Researcher: The target is a ParB/Sulfiredoxin domain-containing protein from Burkholderiales, and the chain used here may be one domain of it.
Target sequence: MREERLDPLLVQLVAQGATLEESHRDGRRYTLIAGHQRLPISAVLGVKLEREGHIRPLCRLSSKTLWVASN
The binder is a 93-residue minibinder.
Starting binder sequence: MKKQIKILKKVKKTLQKVLKKVEEEEGAIPFEVLDKIIRILLSAFRSLNEIQREIRKSGENSEEVQEAKILIHQVKQLYFPIIFILLRKEQNN

Co-folded model of the target and the binder:
């Protein structure tokens, strides 16, 4: 079983206010943020959410980008 | 809002049971159990999205709307940890 089965849940979490923090260091890293909880997620998943139009950049800093729901 | 509140209370009760189940599981969640949990969560999101949409359209600030908003917050506090636990378990497998 792959993280891929959880993709629809991530879309819903972001739609409900979760954010993603993308680190721009070598080996790009995405962190899912909901309330006080943080969880690293795979870059494949973060890039997929962006390419499918579920997230948009809220803020771009030199070392990171903060992503929120596209709506 | 009486119908929506009843739905939210049912969702809350269901998610409380799901949270207990995923917290008690020591290892990877079996495939068939995971599929069932995902379907439950997606159904809960559909109900939640619909009710939130109805509240926005009404513009109403009644006691029933206030109760629904509290229940929505409580439901969110349940599904965040459920999904985080699922994601964490999948990363460890």
């Amino acid at each position: 079983m792959r993280e891929e089965r959880l993709d629809p849940l991530l879309v819903q979490l972001v739609a409900q206010g979760a954010t993603l923090e993308e680190s721009h260091r070598d080996g790009r890293r995405y962190t899912l943020i909901a309330g006080h909880q943080r969880l690293p997620i795979s870059a494949v998943l973060g890039v997929k959410l962006e390419r499918e139009g579920h997230i948009r950049p809220l803020c771009r800093l030199s070392s990171k980008t903060l992503w929120v729901a596209s709506n | 809002m009486k119908k929506q509140i009843k739905i939210l209370k049912k969702v809350k009760k269901t998610l409380q049971k799901v949270l207990k189940k995923v917290e008690e599981e020591e290892g990877a969640i079996p495939f068939e159990v995971l599929d069932k949990i995902i379907r439950i969560l997606l159904s809960a999101f559909r109900s939640l999205n619909e009710i939130q949409r109805e509240i926005r359209k009404s513009g109403e600030n009644s006691e029933e709307v206030q109760e629904a908003k509290i229940l929505i917050h409580q439901v969110k506090q349940l599904y965040f940890p459920i999904i985080f636990i699922l994601l964490r378990k999948e990363q460890n497998n």
Which part of the target does it face?

Modeller: A mostly greasy groove with a charged end. Target helices supply L6, P8, L9 and L13, with R2 and R5 at one end and Q12 and Q16 further along. Target strands add L32, A34, Q37, R38, L39 and P40, and G35 sits in a loop. The binder lays its helices 2 and 3 across this surface. Every structure here is a computer model, and every effect I report is a score derived from such models, not a laboratory measurement.

Researcher: Take the starting binder as the template. What does L48I+Q52K+S58N+I83V do?

Modeller: In the template, L48 packs on target Q16, Q52 hydrogen-bonds to Q16, I83 packs on target L9 and L13, and S58 has no lasting contact. The modelled interface deteriorates badly, so the template stays. I48 loses most of its hold on Q16, and binder N49 drops its hydrogen bond to target Q12. K52 and V83 keep their partners. With four substitutions together, the blame can't be assigned.

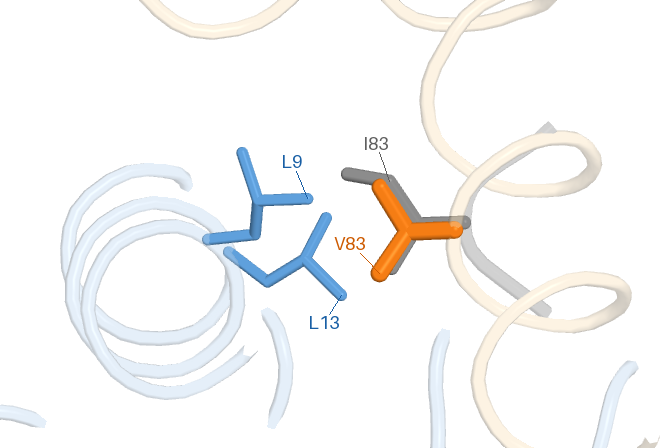
Close-up of I83V in the four-substitution design, with the old side chain gray, the new one orange, and target L9 and L13 blue. In every panel, a dashed line is a polar contact in that particular model; the text follows the consensus of the predictions, so the two can differ.

Researcher: And I83V by itself?

Modeller: I83, on helix 3, sits against target L9 and L13. The substitution is predicted to be tolerated, with no real change, and the template stays. V83 still reaches both leucines, probably because valine is also greasy and only slightly smaller.

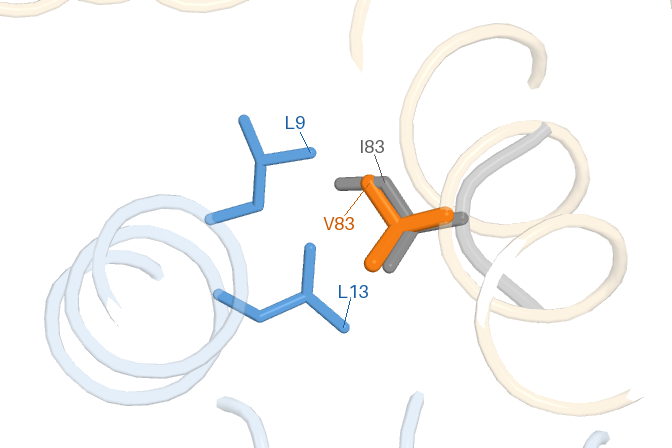
Close-up of I83V alone beside target L9 and L13.

Researcher: Next to it on helix 3, what about F80Y+F84L?

Modeller: F80 packs on target L13 and A34, while F84 covers L32, A34, Q37, R38 and L39. The pair leaves the prediction about where it was, and the template is kept. Y80 adds a contact with target G35, but L84 holds only Q37 and L39. A gain and a loss may be offsetting each other.

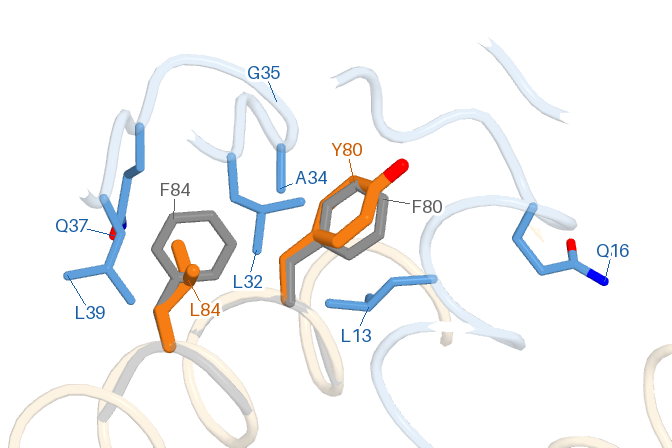
Close-up of F80Y and F84L, with target L13, Q16, L32, A34, G35, Q37 and L39.

Researcher: Then F80Y without F84L?

Modeller: The starting contacts are the same, F80 against target L13 and A34. This time the modelled interface improves, and F80Y is carried into the template. Y80 keeps both contacts and adds G35. Tyrosine retains the aromatic ring and brings a polar hydroxyl, which plausibly suits this mixed patch.

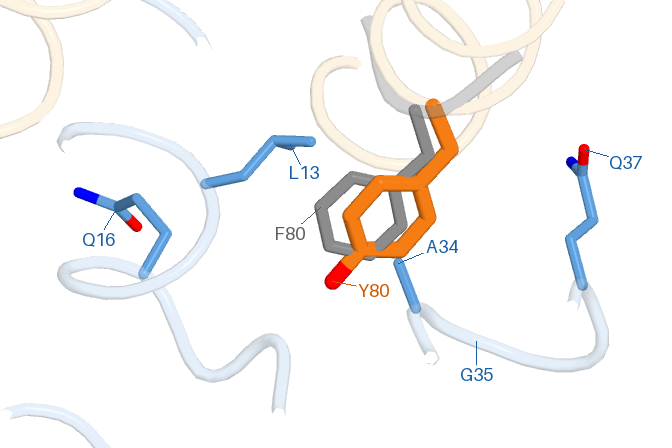
Close-up of F80Y with target L13, Q16, A34, G35 and Q37.

Researcher: On that template, how does A28M+L41K+F45A+F84L fare?

Modeller: L41 packs on target L9, F45 on L9, Q12 and Q16, and F84 on the strand residues from L32 to L39; A28 only grazes R2. The combination is predicted to be severely damaging, and the template stands. The model no longer settles on a reliable placement for the binder, so there are no new contacts to read. A charge at 41 and a much smaller side chain at 45 probably weaken the greasy core, though their shares are unknown.

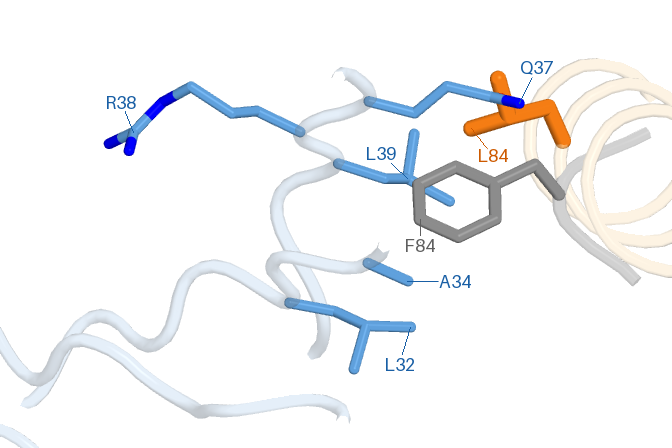
F84L laid onto the earlier design's pose, near target L32, A34, Q37, R38 and L39.

Researcher: What about P30G, in the loop before helix 2?

Modeller: P30 has no steady partner on the target. P30G is predicted to be tolerated, and the template is unchanged. G30 makes only a faint contact with target R2, which fits a position at the edge of the interface.

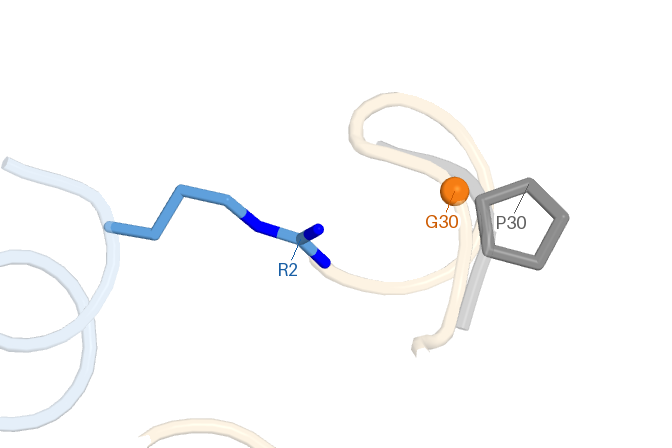
Close-up of P30G near target R2.

Researcher: And N49S+N93Q?

Modeller: N49 hydrogen-bonds to target Q12 and Q16; N93, near the chain end, just grazes R2. The modelled interface holds level, so the template remains. S49 keeps the bond to Q16 but not the one to Q12, and Q93 has no lasting contact. A small polar residue at 49 may be enough here.

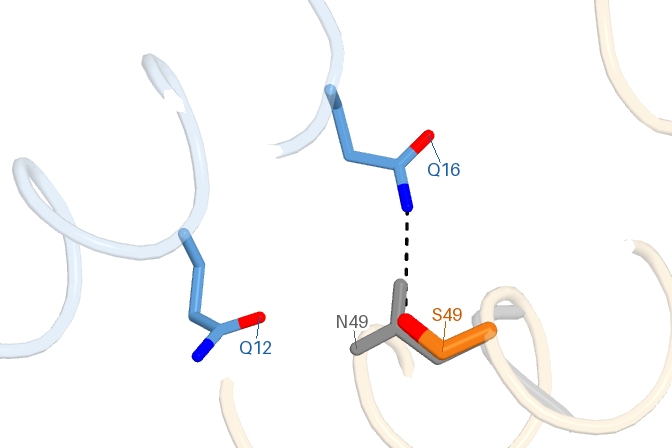
Close-up of N49S with target Q12 and Q16.

Researcher: Now I83V again, with Y80 in place?

Modeller: I83 still packs on target L9 and L13. In this context the substitution is predicted to destabilize the complex, and it is not kept. V83 retains both leucines, and Y80 gains a hydrogen bond to the backbone of target Q16, but Y80 loses G35 and binder L87 loses target L10. Valine's smaller size may matter more here, yet the contacts don't settle why the earlier background was indifferent.

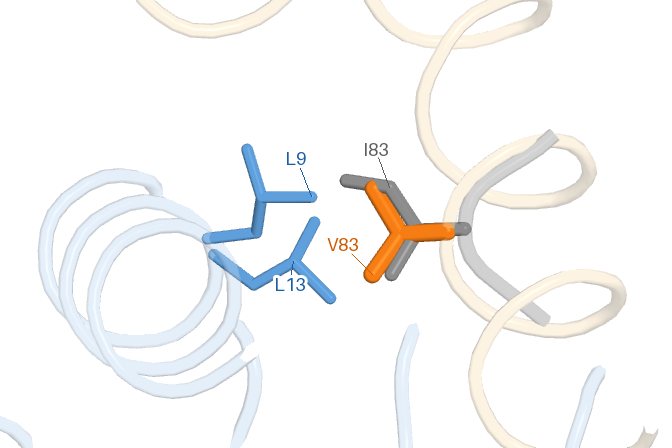
Close-up of I83V in the Y80 background, with target L9 and L13.

Researcher: At the middle of helix 2, what does F45L do?

Modeller: F45 spans target L9, Q12 and Q16. The substitution is predicted to be highly damaging, so the template stays. L45 keeps only Q12, and binder L86 comes away from target L6. Leucine is greasy too, so the likely shortfall is the size and flat ring of phenylalanine.

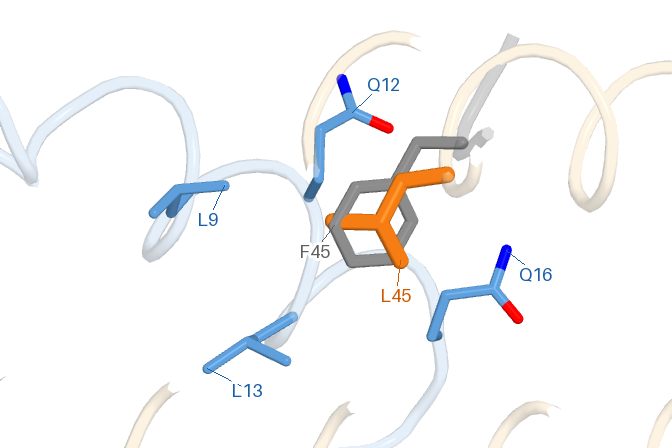
Close-up of F45L with target L9, Q12, L13 and Q16.

Researcher: A wider set: F31D+K76R+Y79L+Q91R?

Modeller: F31 packs on target R5, K76 hydrogen-bonds to the backbone of Q16, Y79 packs on L13, and Q91 hydrogen-bonds to the backbone of P40. Together they make no clear difference, and the template is retained. D31 forms salt bridges with target R2 and R5, as opposite charges should. R76 still bonds to Q16, and R91 keeps its bond and packs on P40. L79 has no lasting contact, while F45 gains L13.

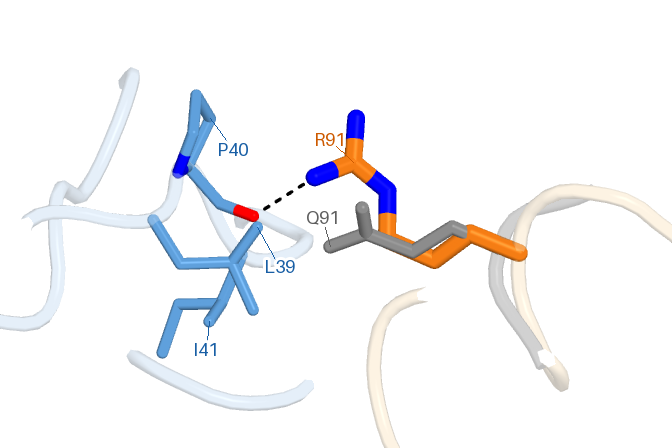
Close-up of Q91R with target L39, P40 and I41.

Researcher: Does a larger ring help at L48F?

Modeller: In this template L48 only skims target Q16. The modelled interface deteriorates, and L48 is kept. F48 actually packs on Q16, so the listed contacts don't explain the loss; the bulkier ring may fit poorly among its neighbours.

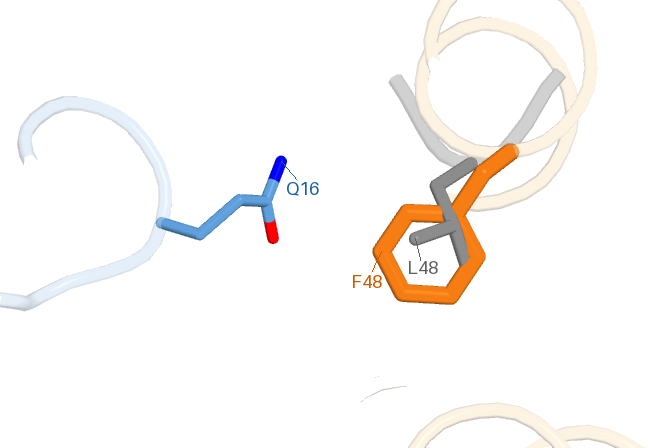
Close-up of L48F beside target Q16.

Researcher: And D35Y+I83R+L87F+E90S?

Modeller: D35 forms a salt bridge with target R5, and E90 forms one with R2 while also packing on L6. I83 packs on L9 and L13, and L87 on L6, L10 and L39. The set is predicted to destabilize the complex strongly, and the template stands. No dependable placement comes out of the model. Two acids facing arginines are gone and a positive charge enters a greasy patch, which is a likely cause, though not one that can be divided among the four.

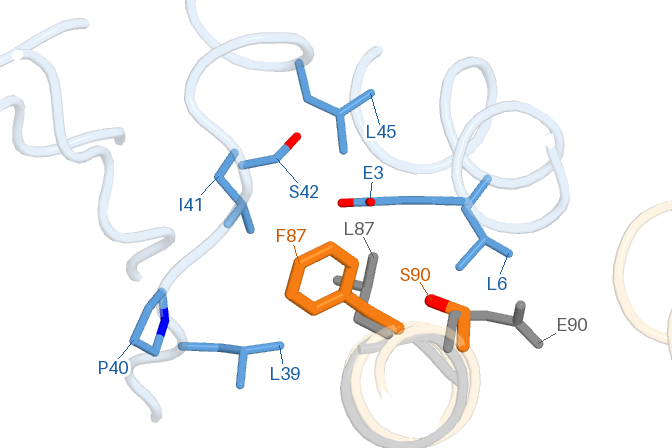
L87F and E90S laid onto the earlier design's pose, near target E3, L6, L39, P40, I41, S42 and L45.

Researcher: What of Y79L+P81S on helix 3?

Modeller: Y79 packs on target L13, and P81 lies at the fringe of Q37. The pair is predicted to be advantageous, and both substitutions join the template. L79 loses its lasting contact and S81 stays at the fringe, but F45 now packs on L13. That may compensate for Y79; which substitution helps is not resolved.

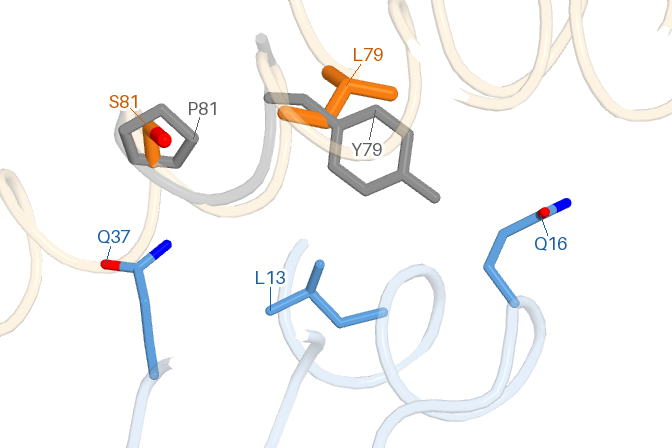
Close-up of Y79L and P81S with target L13, Q16 and Q37.

Researcher: Then L42P+F84Y?

Modeller: L42 packs on target P8 and L9, and F84 on L32, A34, Q37, R38 and L39. The modelled interface deteriorates sharply, so neither is adopted. P42 keeps only L9, Y84 only Q37 and L39, and binder I38 loses L9. Proline is a poor fit inside a helix, a probable factor, but F84Y is not tested separately.

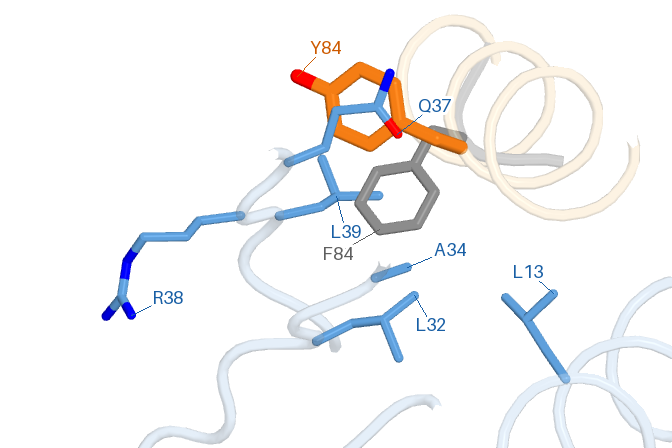
Close-up of F84Y with target L13, L32, A34, Q37, R38 and L39.

Researcher: Back at position 45, how about F45I?

Modeller: F45 now touches target L9, Q12, L13 and Q16. F45I is predicted to be damaging, and the template keeps F45. I45 holds only Q12, while L48 loses Q16 and N49 loses its bond to Q12. Isoleucine is smaller and has no ring, so it probably can't cover the same area.

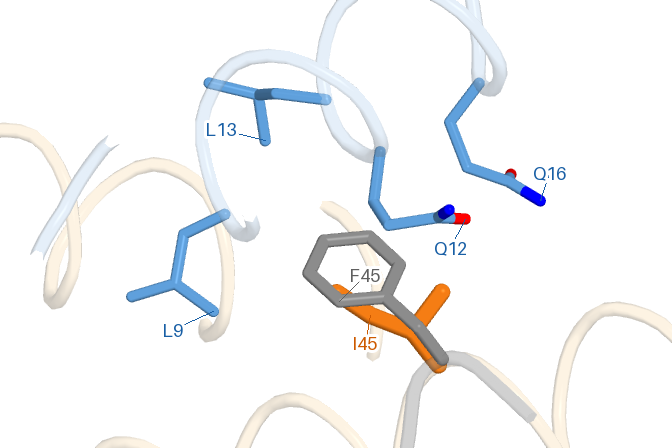
Close-up of F45I with target L9, Q12, L13 and Q16.

Researcher: And K6E, on helix 1?

Modeller: K6 has no lasting target contact. Reversing its charge is predicted to be tolerated, with the template unchanged. E6 touches nothing on the target either, so its charge probably has little to act on.

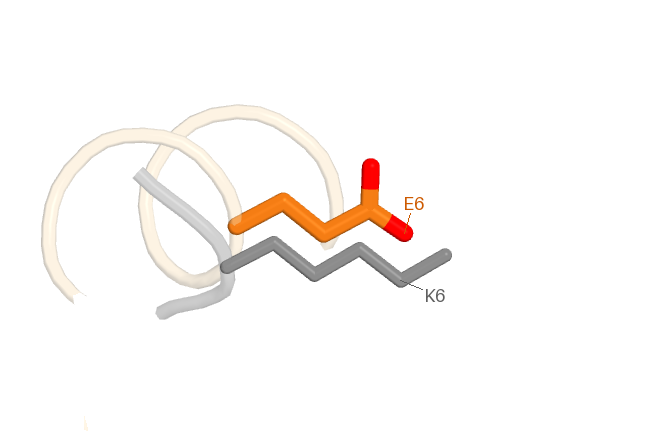
Close-up of K6E, with no target residue close enough to be drawn.

Researcher: Next, F31D+K76R+I83V+F84L?

Modeller: F31 packs on target R5, K76 packs on Q16 and bonds to its backbone, I83 packs on L9 and L13, and F84 spans L32 to L39. The modelled interface improves, and all four enter the template. D31 forms salt bridges with R2 and R5, R76 holds Q16, and V83 keeps both leucines. L84 loses only R38. Binder L34 gains R2, and S81 gains a hydrogen bond to Q37. The new acid facing two arginines is a plausible contributor, but the gain belongs to the group.

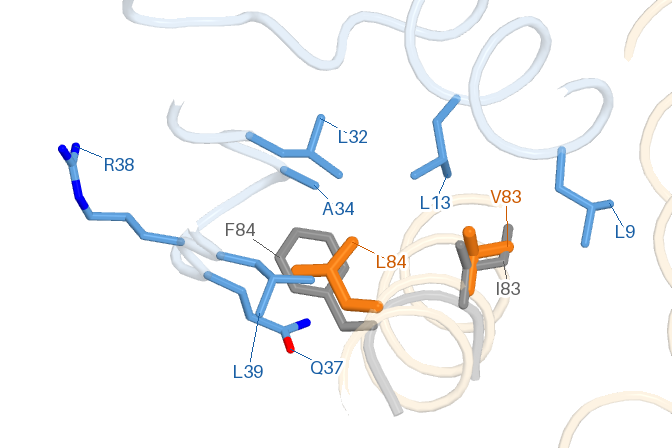
Close-up of I83V and F84L with target L9, L13, L32, A34, Q37, R38 and L39.

Researcher: And Q52T+R76H+S81Q+L86W on top of that?

Modeller: Q52 and R76 hydrogen-bond to target Q16, S81 bonds to Q37, and L86 packs on L6. The set is predicted to be severely damaging and is not kept. T52 loses Q16 and Q81 merely skims Q37, though H76 and W86 hold their partners. D31 also loses its salt bridge with R5. Lost polar contacts may explain part of it.

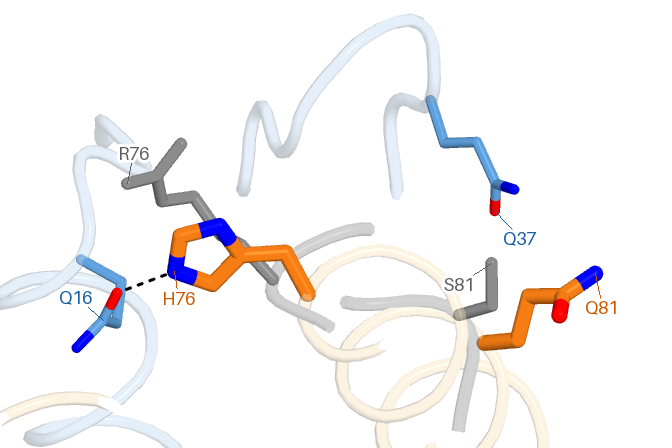
Close-up of R76H and S81Q with target Q16 and Q37.

Researcher: So which design stands as the best?

Modeller: The template carrying F31D+K76R+Y79L+F80Y+P81S+I83V+F84L, predicted to be far better than the start, with a confidently modelled interface.
Final binder sequence: MKKQIKILKKVKKTLQKVLKKVEEEEGAIPDEVLDKIIRILLSAFRSLNEIQREIRKSGENSEEVQEAKILIHQVRQLLYSIVLILLRKEQNN

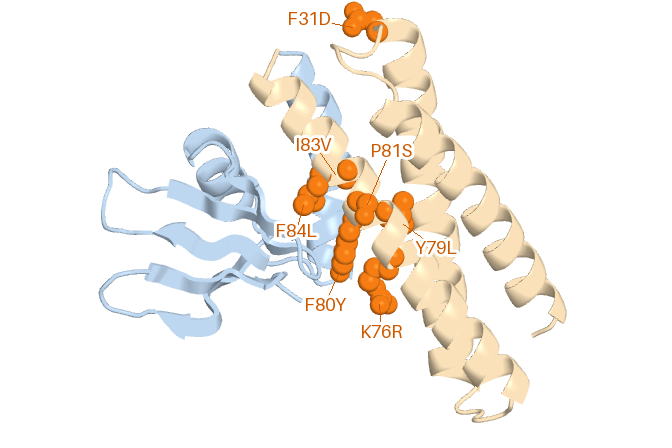
The whole final complex, with the target pale blue, the binder pale orange, and the side chains that differ from the start shown as orange spheres.

Researcher: What does this target want from a binder?

Modeller: The predictions favor acids facing target R2 and R5: D31, D35 and E90 all form salt bridges there, though none is tested alone. They favor a greasy core from I38, L41, L42, L86 and L87 against target L6, P8 and L9. At its centre, position 45 wants phenylalanine; leucine and isoleucine each fall short on their own. Position 48 favors leucine over phenylalanine.

On helix 3, tyrosine suits position 80. Position 83 needs a greasy side chain, but whether valine matches isoleucine depends on the background. Position 84 accepts leucine in the best design, although phenylalanine also serves in earlier ones. Near target Q12, Q16 and Q37, polar N49, Q52, R76 and S81 make the hydrogen bonds, and serine at 49 looks acceptable.

What to avoid is charge in the greasy core, proline within helix 2, and loss of the acids beside the arginines. Those warnings come from combined substitutions, so they remain likely rather than proven.